Student: The target is a metanogen output domain-containing protein from Coriobacteriaceae, possibly just one domain of it.

Its sequence is: MAQDQHIDLSFWFEGFMDGVSLLDEPQRNRLFRSCARRCLAQGTMAFYGELFERAHGNIDSFFRLVDEVPGVAARIEQPGGAWKLSFMECTCPLHGCGLVNAPELCECSRQSVTLAMHELWPDERFAVELEGSILAGDDACTLGITRH

The starting design, an 84-residue minibinder, is: GEEDEEEEDRDRRRMLRRLRRRLEALGLSEDDVEYLYDGLEAAAYFSGDPDRFLRASEKRGESPDVLAVIREMVADYKAAAARR

Co-folded model of the target and the binder:
Amino acid sequence: MAQDQHIDLSFWFEGFMDGVSLLDEPQRNRLFRSCARRCLAQGTMAFYGELFERAHGNIDSFFRLVDEVPGVAARIEQPGGAWKLSFMECTCPLHGCGLVNAPELCECSRQSVTLAMHELWPDERFAVELEGSILAGDDACTLGITRH
Amino acid sequence: GEEDEEEEDRDRRRMLRRLRRRLEALGLSEDDVEYLYDGLEAAAYFSGDPDRFLRASEKRGESPDVLAVIREMVADYKAAAARR
Repeated sequence: MAQDQHIDLSFWFEGFMDGVSLLDEPQRNRLFRSCARRCLAQGTMAFYGELFERAHGNIDSFFRLVDEVPGVAARIEQPGGAWKLSFMECTCPLHGCGLVNAPELCECSRQSVTLAMHELWPDERFAVELEGSILAGDDACTLGITRH
Repeated sequence: GEEDEEEEDRDRRRMLRRLRRRLEALGLSEDDVEYLYDGLEAAAYFSGDPDRFLRASEKRGESPDVLAVIREMVADYKAAAARR
């Protein structure tokens, strides 16, 4: 059976994700924070920055603009206070290439949004919760975002 | 050398544990502590300015005791970055 790559790396990532599952929550958060910042730096943070400028720094306007992005949905649950962000297609290349299918990968998405909110609104406090996951069998990866 | 790096890594890990314990003793939950580290990471990595996180924390009205720990978190980040 031919692989698209010279080496099928899925066995390595299975081992890696087994190791991730043994970490406690702070350790997993630190791991995925490191991954998330690098993924954001590949263009997504700059893209969020562009939307932020078009929204004139207004959070509700920002999420209305995010809702226009293909493969992404955003809703205002409470104006100024709560939003939902859903990724209808997994955006992680590791999942897209078939290398990782473990639900723990969704923590990277939660960390990415957390870091982005911190960067865009550094004076605000947010809670970002994973509420649904494609990797756990849901139709989308959904994050609930609340301002405190 | 390698021995020096391991000793520095042990020292840094001890420092990080002390900072967490201080925040917890001040009443911060695990989620609160992770929030602070997330904010520092964002400021340092995307803005290139870890002091921005301290300024933002002052503006949010964090207590003086929490701000003292945040100053040490920022200093540790800068020291670790300078070794690289």

What is the site like?

Tutor: It is mostly helical. The target's Arg30, Arg33 and Arg37 form a positive stretch beside a nonpolar patch of Leu40, Ala41 and Met45, while His118 and Glu119 lead into a loop containing Pro122 to Arg125. The binder meets this surface mainly with its second and third helices. All structures and binding effects here are computed, not measured.

Student: In the first round, is Asp38 to Ser expected to bind less well than the starting design?

Tutor: No, far better binding is expected, and it becomes the incumbent, the design to beat. Asp38, on binder helix 2, forms a salt bridge with target Arg33 and rests against Thr114. Serine hydrogen-bonds to Arg33 instead, while binder Glu41 and Glu34 gain salt bridges to target Arg33 and Arg30, respectively. A small neutral residue may let neighboring acids pair more effectively.

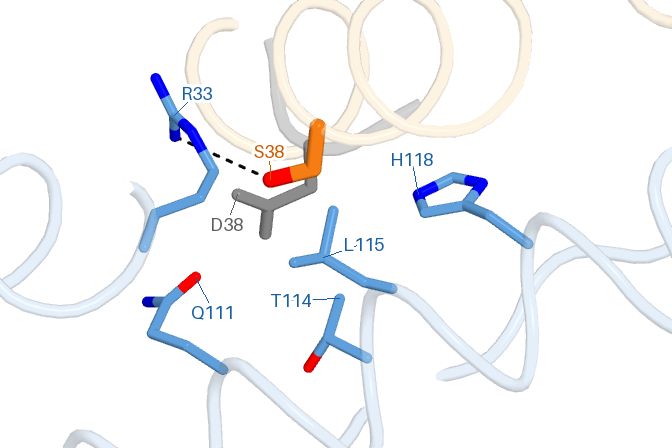
Asp38 to Ser near target Arg33 and Thr114, with the old side chain gray, the new one orange and target residues blue. Throughout, dashed lines are the polar contacts of just the one model drawn; the description keeps to bonds found in a majority of the models.

Student: Is Glu34 to Ile predicted to strengthen or weaken binding?

Tutor: It is predicted to weaken it greatly, so Glu34 stays. This helix 2 glutamate pairs with target Arg30 and Arg33, which nonpolar isoleucine cannot do. That is a plausible cause, though the variant cannot be placed reliably on the target.

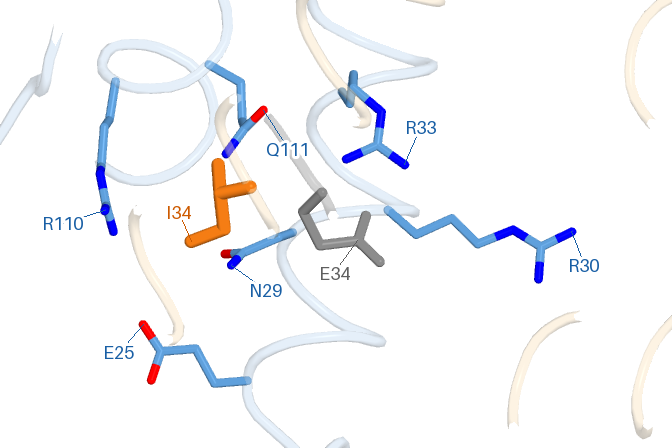
Glu34 to Ile, with target Arg30, Arg33 and Arg110.

Student: What's the binding outcome of Glu41 to Asn, Ala56 to Val and Lys59 to Met?

Tutor: A large predicted reduction, so none is kept. In the incumbent, Glu41 pairs with target Arg33 and Arg37, while on helix 3, Ala56 touches target Pro122 and Lys59 pairs with Asp123. Removing both charges probably hurts, but the new arrangement is uncertain and no edit can be singled out.

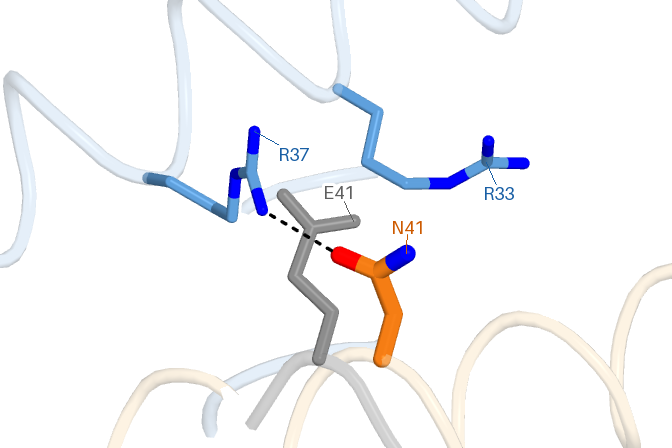
Glu41 to Asn, with target Arg33 and Arg37.

Student: Is Tyr35 to Trp predicted to be worse at binding than the incumbent?

Tutor: No, it is predicted to be equivalent, and tyrosine stays. Both rings reach from helix 2 to target His118 and Arg125. The larger tryptophan also touches Thr114 and hydrogen-bonds to the His118 side chain, but binder Glu34 loses target Arg30, and binder Ser47 its bond to Glu119. Gains and losses may cancel.

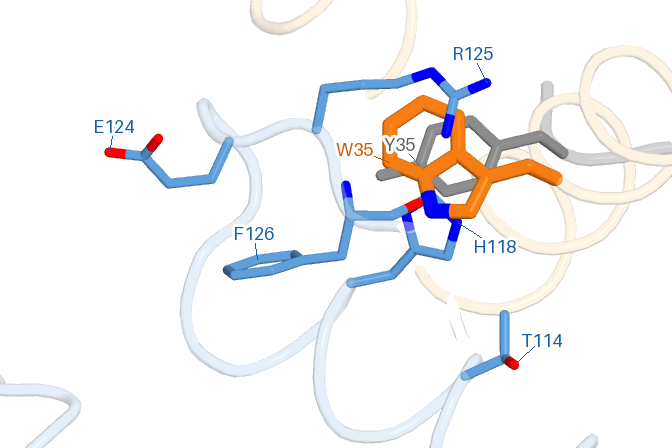
Tyr35 to Trp, with target Thr114, His118 and Arg125.

Student: Describe the change in predicted affinity from Phe46 to His, Arg52 to Lys and Ala56 to Glu.

Tutor: Predicted affinity falls steeply, and the incumbent stands. Phe46, on helix 2, covers the target's nonpolar patch, Arg52 on helix 3 holds target Glu119, and Ala56 meets Pro122. Histidine is more polar, lysine offers fewer hydrogen bonds, and glutamate adds charge near an acidic loop. Any could matter, as no dependable structure emerges.

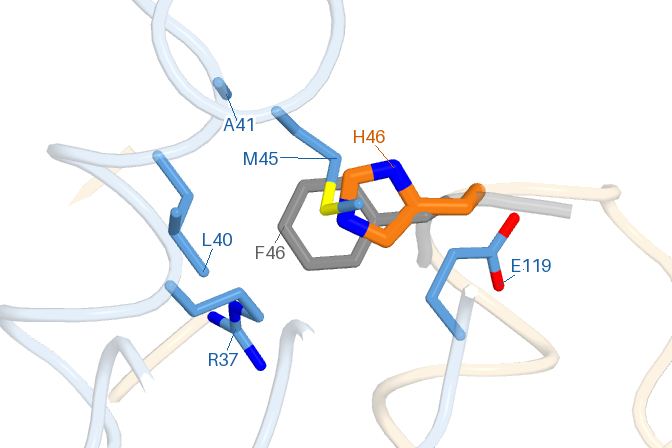
Phe46 to His, laid onto the earlier design's pose, with target Leu40, Ala41 and Met45.

Student: Is combining Glu34 to Asp, Ser38 to Phe and Phe46 to Val an upgrade?

Tutor: No, it's a large predicted downgrade and is dropped. It shortens the acid reaching target Arg30 and Arg33, replaces serine's hydrogen-bonding group with a bulky ring, and shrinks the side chain on the nonpolar patch. With the variant's placement unresolved, these remain possible causes only.

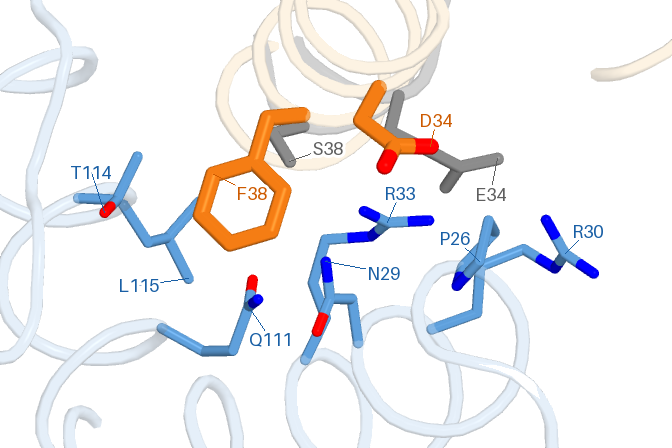
Ser38 to Phe and Glu34 to Asp, with target Arg30, Arg33 and Thr114.

Student: Is Ala56 to Lys expected to bind less well than the incumbent?

Tutor: Yes, it is predicted to give much weaker binding, so alanine stays. Lysine still touches target Pro122 and even adds a salt bridge to Asp123. Elsewhere, binder Glu34 loses target Arg30, and binder Asp31 and Glu34 approach target Glu129 and Glu107. The longer side chain may shift the binder unfavorably, though the contacts do not clearly explain so large a loss.

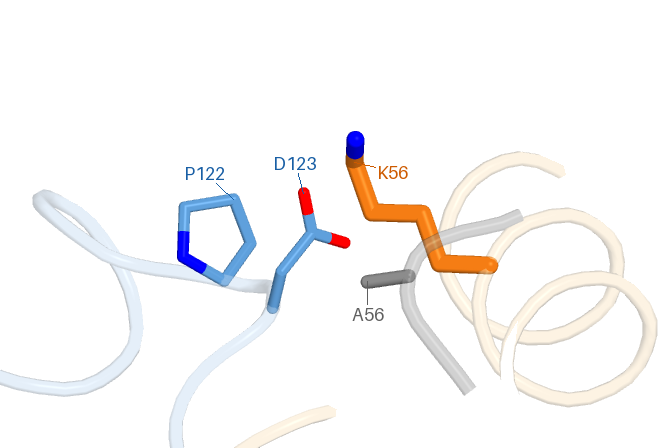
Ala56 to Lys, with target Pro122 and Asp123.

Student: Are Ser38 to Asp, Ala43 to Gln and Ser47 to Thr together predicted to strengthen or weaken binding?

Tutor: They are predicted to weaken it greatly, and all three are discarded. On the incumbent's helix 2, Ala43 grazes target Glu119 and Ser47 hydrogen-bonds to it; the variant's contacts are too uncertain to read. Restoring Asp38 undoes the first round's edit and probably contributes, but added bulk near Glu119 might too.

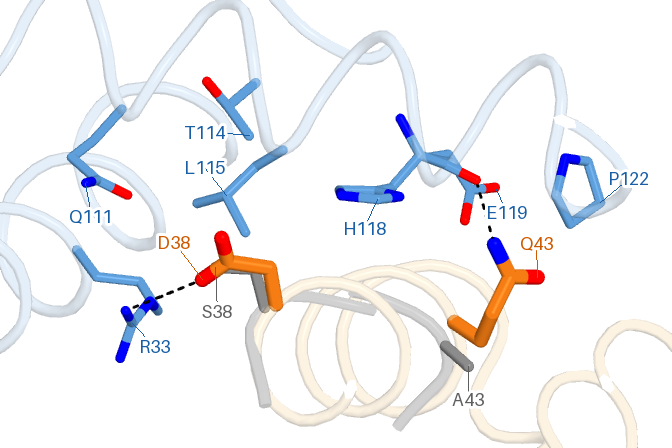
Ser38 to Asp and Ala43 to Gln, with target Arg33, His118 and Glu119.

Student: What's the binding outcome of the binder's Tyr37 to Glu?

Tutor: A predicted improvement, giving a new incumbent. Tyrosine on helix 2 hardly reaches target Arg33, whereas glutamate forms salt bridges with both Arg30 and Arg33. Binder Glu34 trades Arg30 for target Arg110 and Gln111, despite nearing Glu107. The gain plausibly comes from engaging more of the target's positive charge.

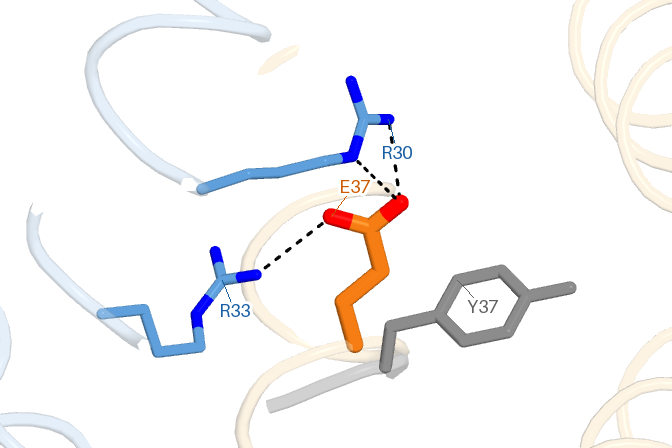
Tyr37 to Glu, with target Arg30 and Arg33.

Student: Is Arg13 to Glu expected to be worse at binding than this incumbent?

Tutor: No, it is predicted to be equivalent and is not adopted in this round. Neither side chain at this helix 1 position holds a steady contact with the target, which may be why reversing the charge matters so little.

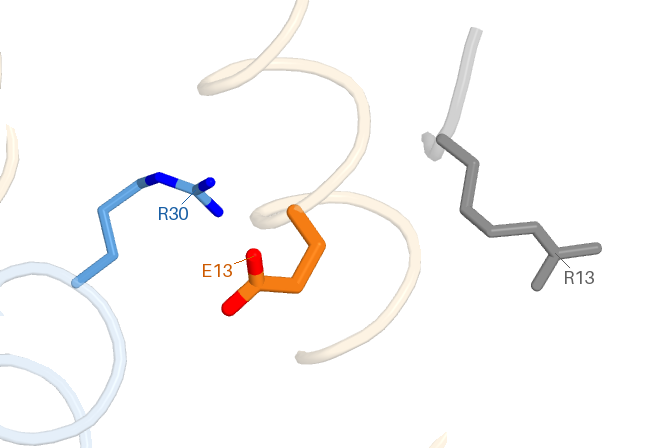
Arg13 to Glu, with the old binder laid onto the new pose and target Arg30 shown.

Student: How does predicted affinity change with Glu30 to Asp, Ala42 to Leu and Phe46 to Val?

Tutor: It falls sharply, so the incumbent remains. On helix 2, Glu30 touches target Pro26, and Ala42 sits against target Leu115, His118 and Glu119. Leucine might crowd that spot, and valine might underfill the nonpolar patch. No trustworthy complex is predicted, and the edits' effects cannot be separated.

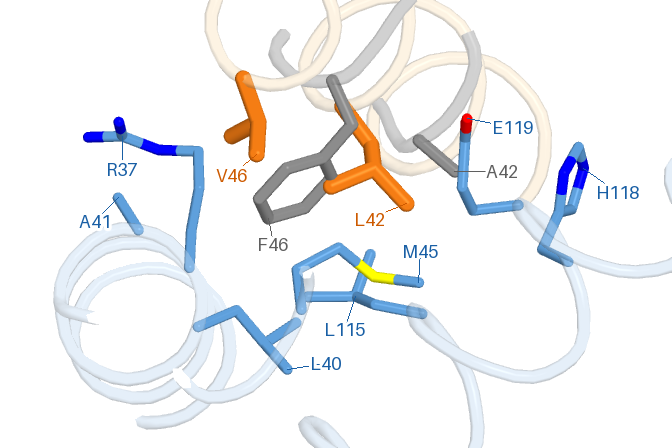
Phe46 to Val and Ala42 to Leu, with target Leu40, Met45, Leu115 and His118.

Student: Is Phe46 to Lys alone an upgrade?

Tutor: No, it's a severe predicted downgrade, and phenylalanine stays. The ring lies against target Arg37, Leu40, Ala41, Met45 and Glu119. The lysine variant has no convincing placement, presumably because burying a positive charge on a nonpolar patch beside an arginine is costly.

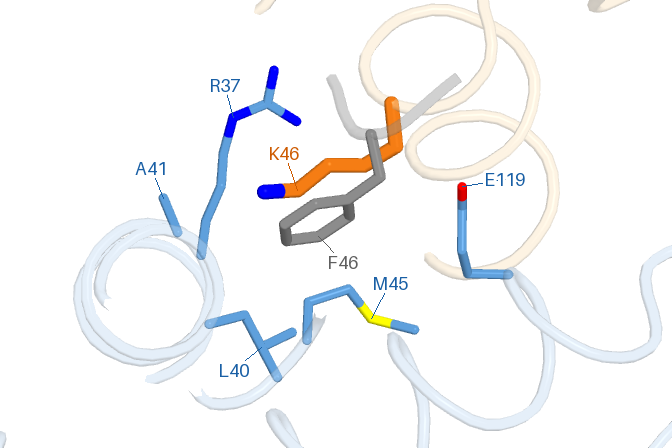
Phe46 to Lys, with target Arg37, Leu40 and Met45.

Student: Are Arg13 to Glu, Tyr35 to Phe and Ala43 to Ser together expected to bind less well than the incumbent?

Tutor: No, better binding is expected, and all three enter the incumbent. Glu13 still has no steady partner, Phe35 keeps tyrosine's packing against target His118 and Arg125, and Ser43, like alanine, only brushes Glu119. Binder Arg52 gains a hydrogen bond to target Glu119's backbone and binder Arg60 meets Asp123, while Ser38 loses a bond to target His118. Arg13 to Glu changes little alone, and the contacts do not reveal which edit helps.

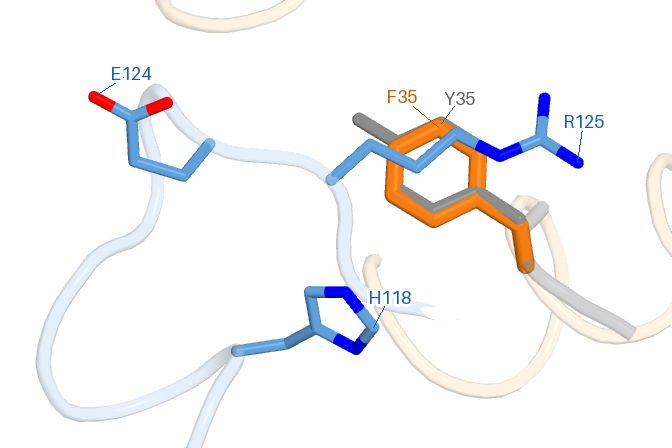
Tyr35 to Phe, with target His118, Glu124 and Arg125.

Student: Is Gly1 to Asn predicted to strengthen or weaken binding?

Tutor: Neither; predicted binding stays about the same, and glycine remains. At the binder's amino terminus, neither residue makes lasting contact with the target.

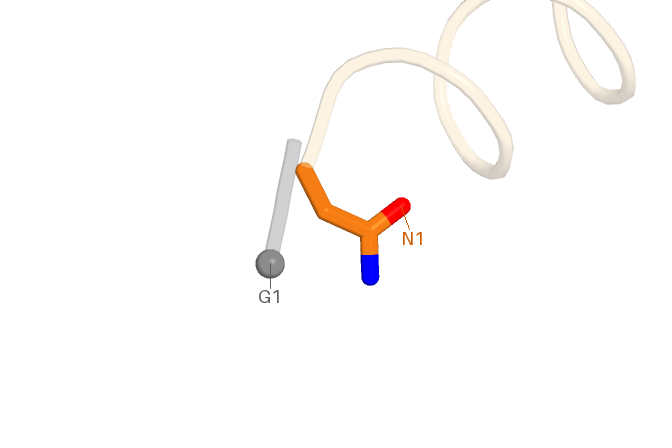
Gly1 to Asn, with no target residue near enough to show.

Student: What's the binding outcome of Phe46 to Leu?

Tutor: No meaningful predicted shift, so Phe46 is retained. Leucine keeps target Arg37, Leu40 and Glu119, and exchanges Ala41 and Met45 for Leu115, while binder Glu41 loses its salt bridge to Arg37. Compared with lysine, this suggests the position needs nonpolar bulk, though not necessarily a ring.

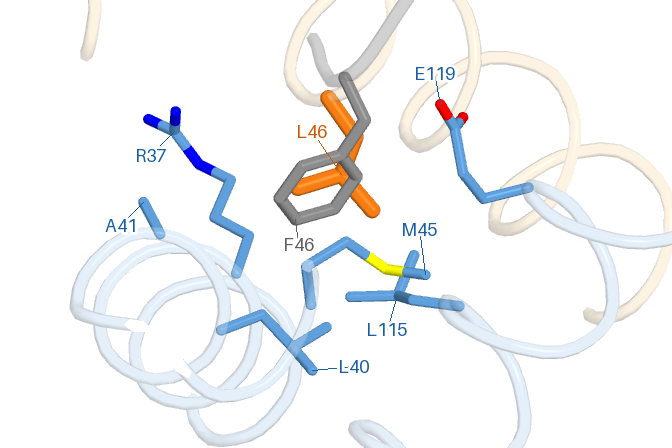
Phe46 to Leu, with target Arg37, Leu40, Leu115 and Glu119.

Student: Is Asp32 to Trp expected to be worse at binding than the incumbent?

Tutor: No, it is predicted to be equivalent, and aspartate stays. Its salt bridge from helix 2 to target Arg125 gives way to tryptophan packing against the same residue. Aromatic rings can sit favorably on arginine, so one interaction may replace the other.

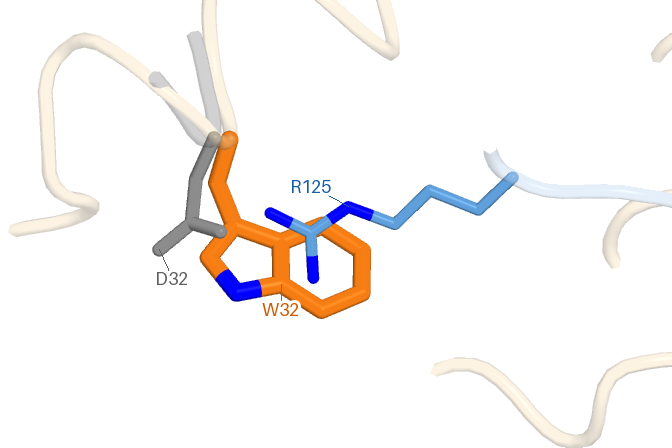
Asp32 to Trp, with target Arg125.

Student: Describe the change in predicted affinity from Arg12 to Leu.

Tutor: Predicted affinity rises, and this becomes the incumbent. Arg12 on helix 1 has no stable target contact, whereas leucine lies against target Arg37. Binder Asp9, Glu13 and Glu24 gain salt bridges to target Arg37, Arg38 and Arg30, respectively. Removing a positive charge probably lets this helix settle against the arginines.

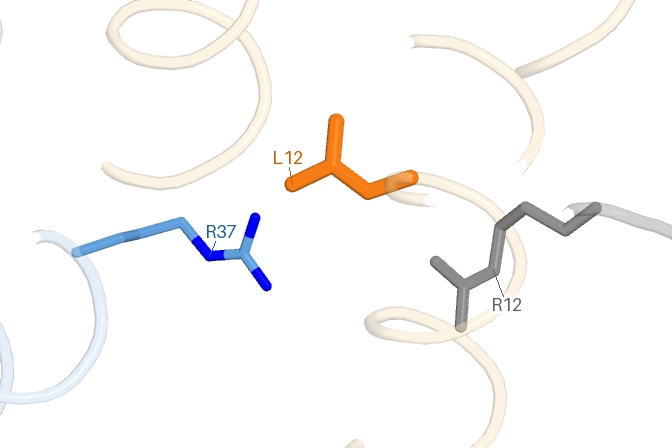
Arg12 to Leu, with the old binder laid onto the new pose and target Arg37 shown.

Student: Is combining Asp31 to Met, Glu34 to Gly and Tyr45 to Leu an upgrade?

Tutor: No, it's a large predicted downgrade, and these helix 2 edits are dropped. Asp31 only skims target Arg125, while methionine touches Glu129. Glycine, however, gives up Glu34's bonds to target Arg110 and Gln111 and may loosen the helix. Leu45 keeps target Arg37 but loses Ala41, and binder Leu12 and Glu13 lose contacts too. The blame cannot be assigned to one edit.

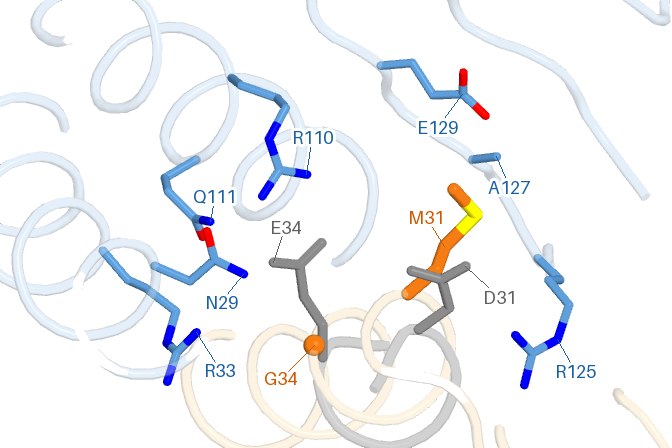
Glu34 to Gly and Asp31 to Met, with target Arg110, Gln111, Arg125 and Glu129.

Student: Which design is best overall?

Tutor: The one carrying Arg12 to Leu, Arg13 to Glu, Tyr35 to Phe, Tyr37 to Glu, Asp38 to Ser and Ala43 to Ser. It is predicted to bind far better than the start, with a confidently modelled interface.

Its sequence is: GEEDEEEEDRDLERMLRRLRRRLEALGLSEDDVEFLESGLEASAYFSGDPDRFLRASEKRGESPDVLAVIREMVADYKAAAARR

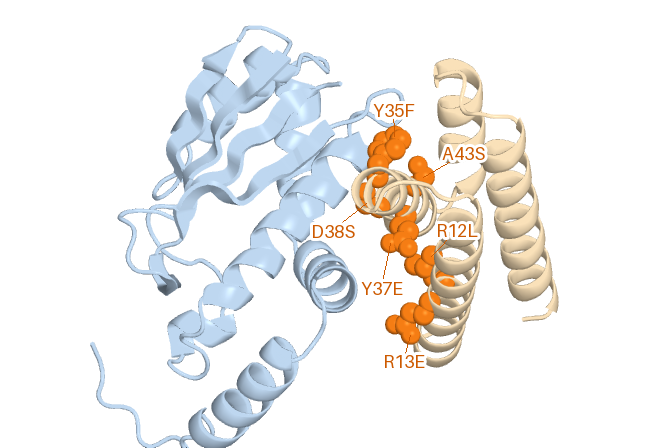
The final complex, with the target pale blue, the binder pale orange and side chains that differ from the start as orange spheres.

Student: What does this target want from a binder?

Tutor: The predictions favor acids placed to reach its arginines. On helix 2, Glu34 pairs with target Arg110, Glu37 with Arg30 and Arg33, and Glu41 with Arg33 and Arg37. Helix 1 adds Asp9, Glu13 and Glu24 once position 12 is leucine. Placement matters, since binder position 38 does much better with small, neutral serine than with aspartate.

They also favor a sizeable nonpolar residue, phenylalanine or leucine, at binder position 46 beside Tyr45, and an aromatic ring at 35 against target His118 and Arg125. On helix 3, Arg52, Lys59 and Arg60 hold target Glu119 and the adjoining loop, with small Ala56 against Pro122.

The predictions argue against lysine at binder position 46 or 56 and against isoleucine in place of Glu34. Extra bulk at 38 or 42 is suspect too, though it appears only alongside other edits. Judge each new salt bridge by what happens across the whole interface.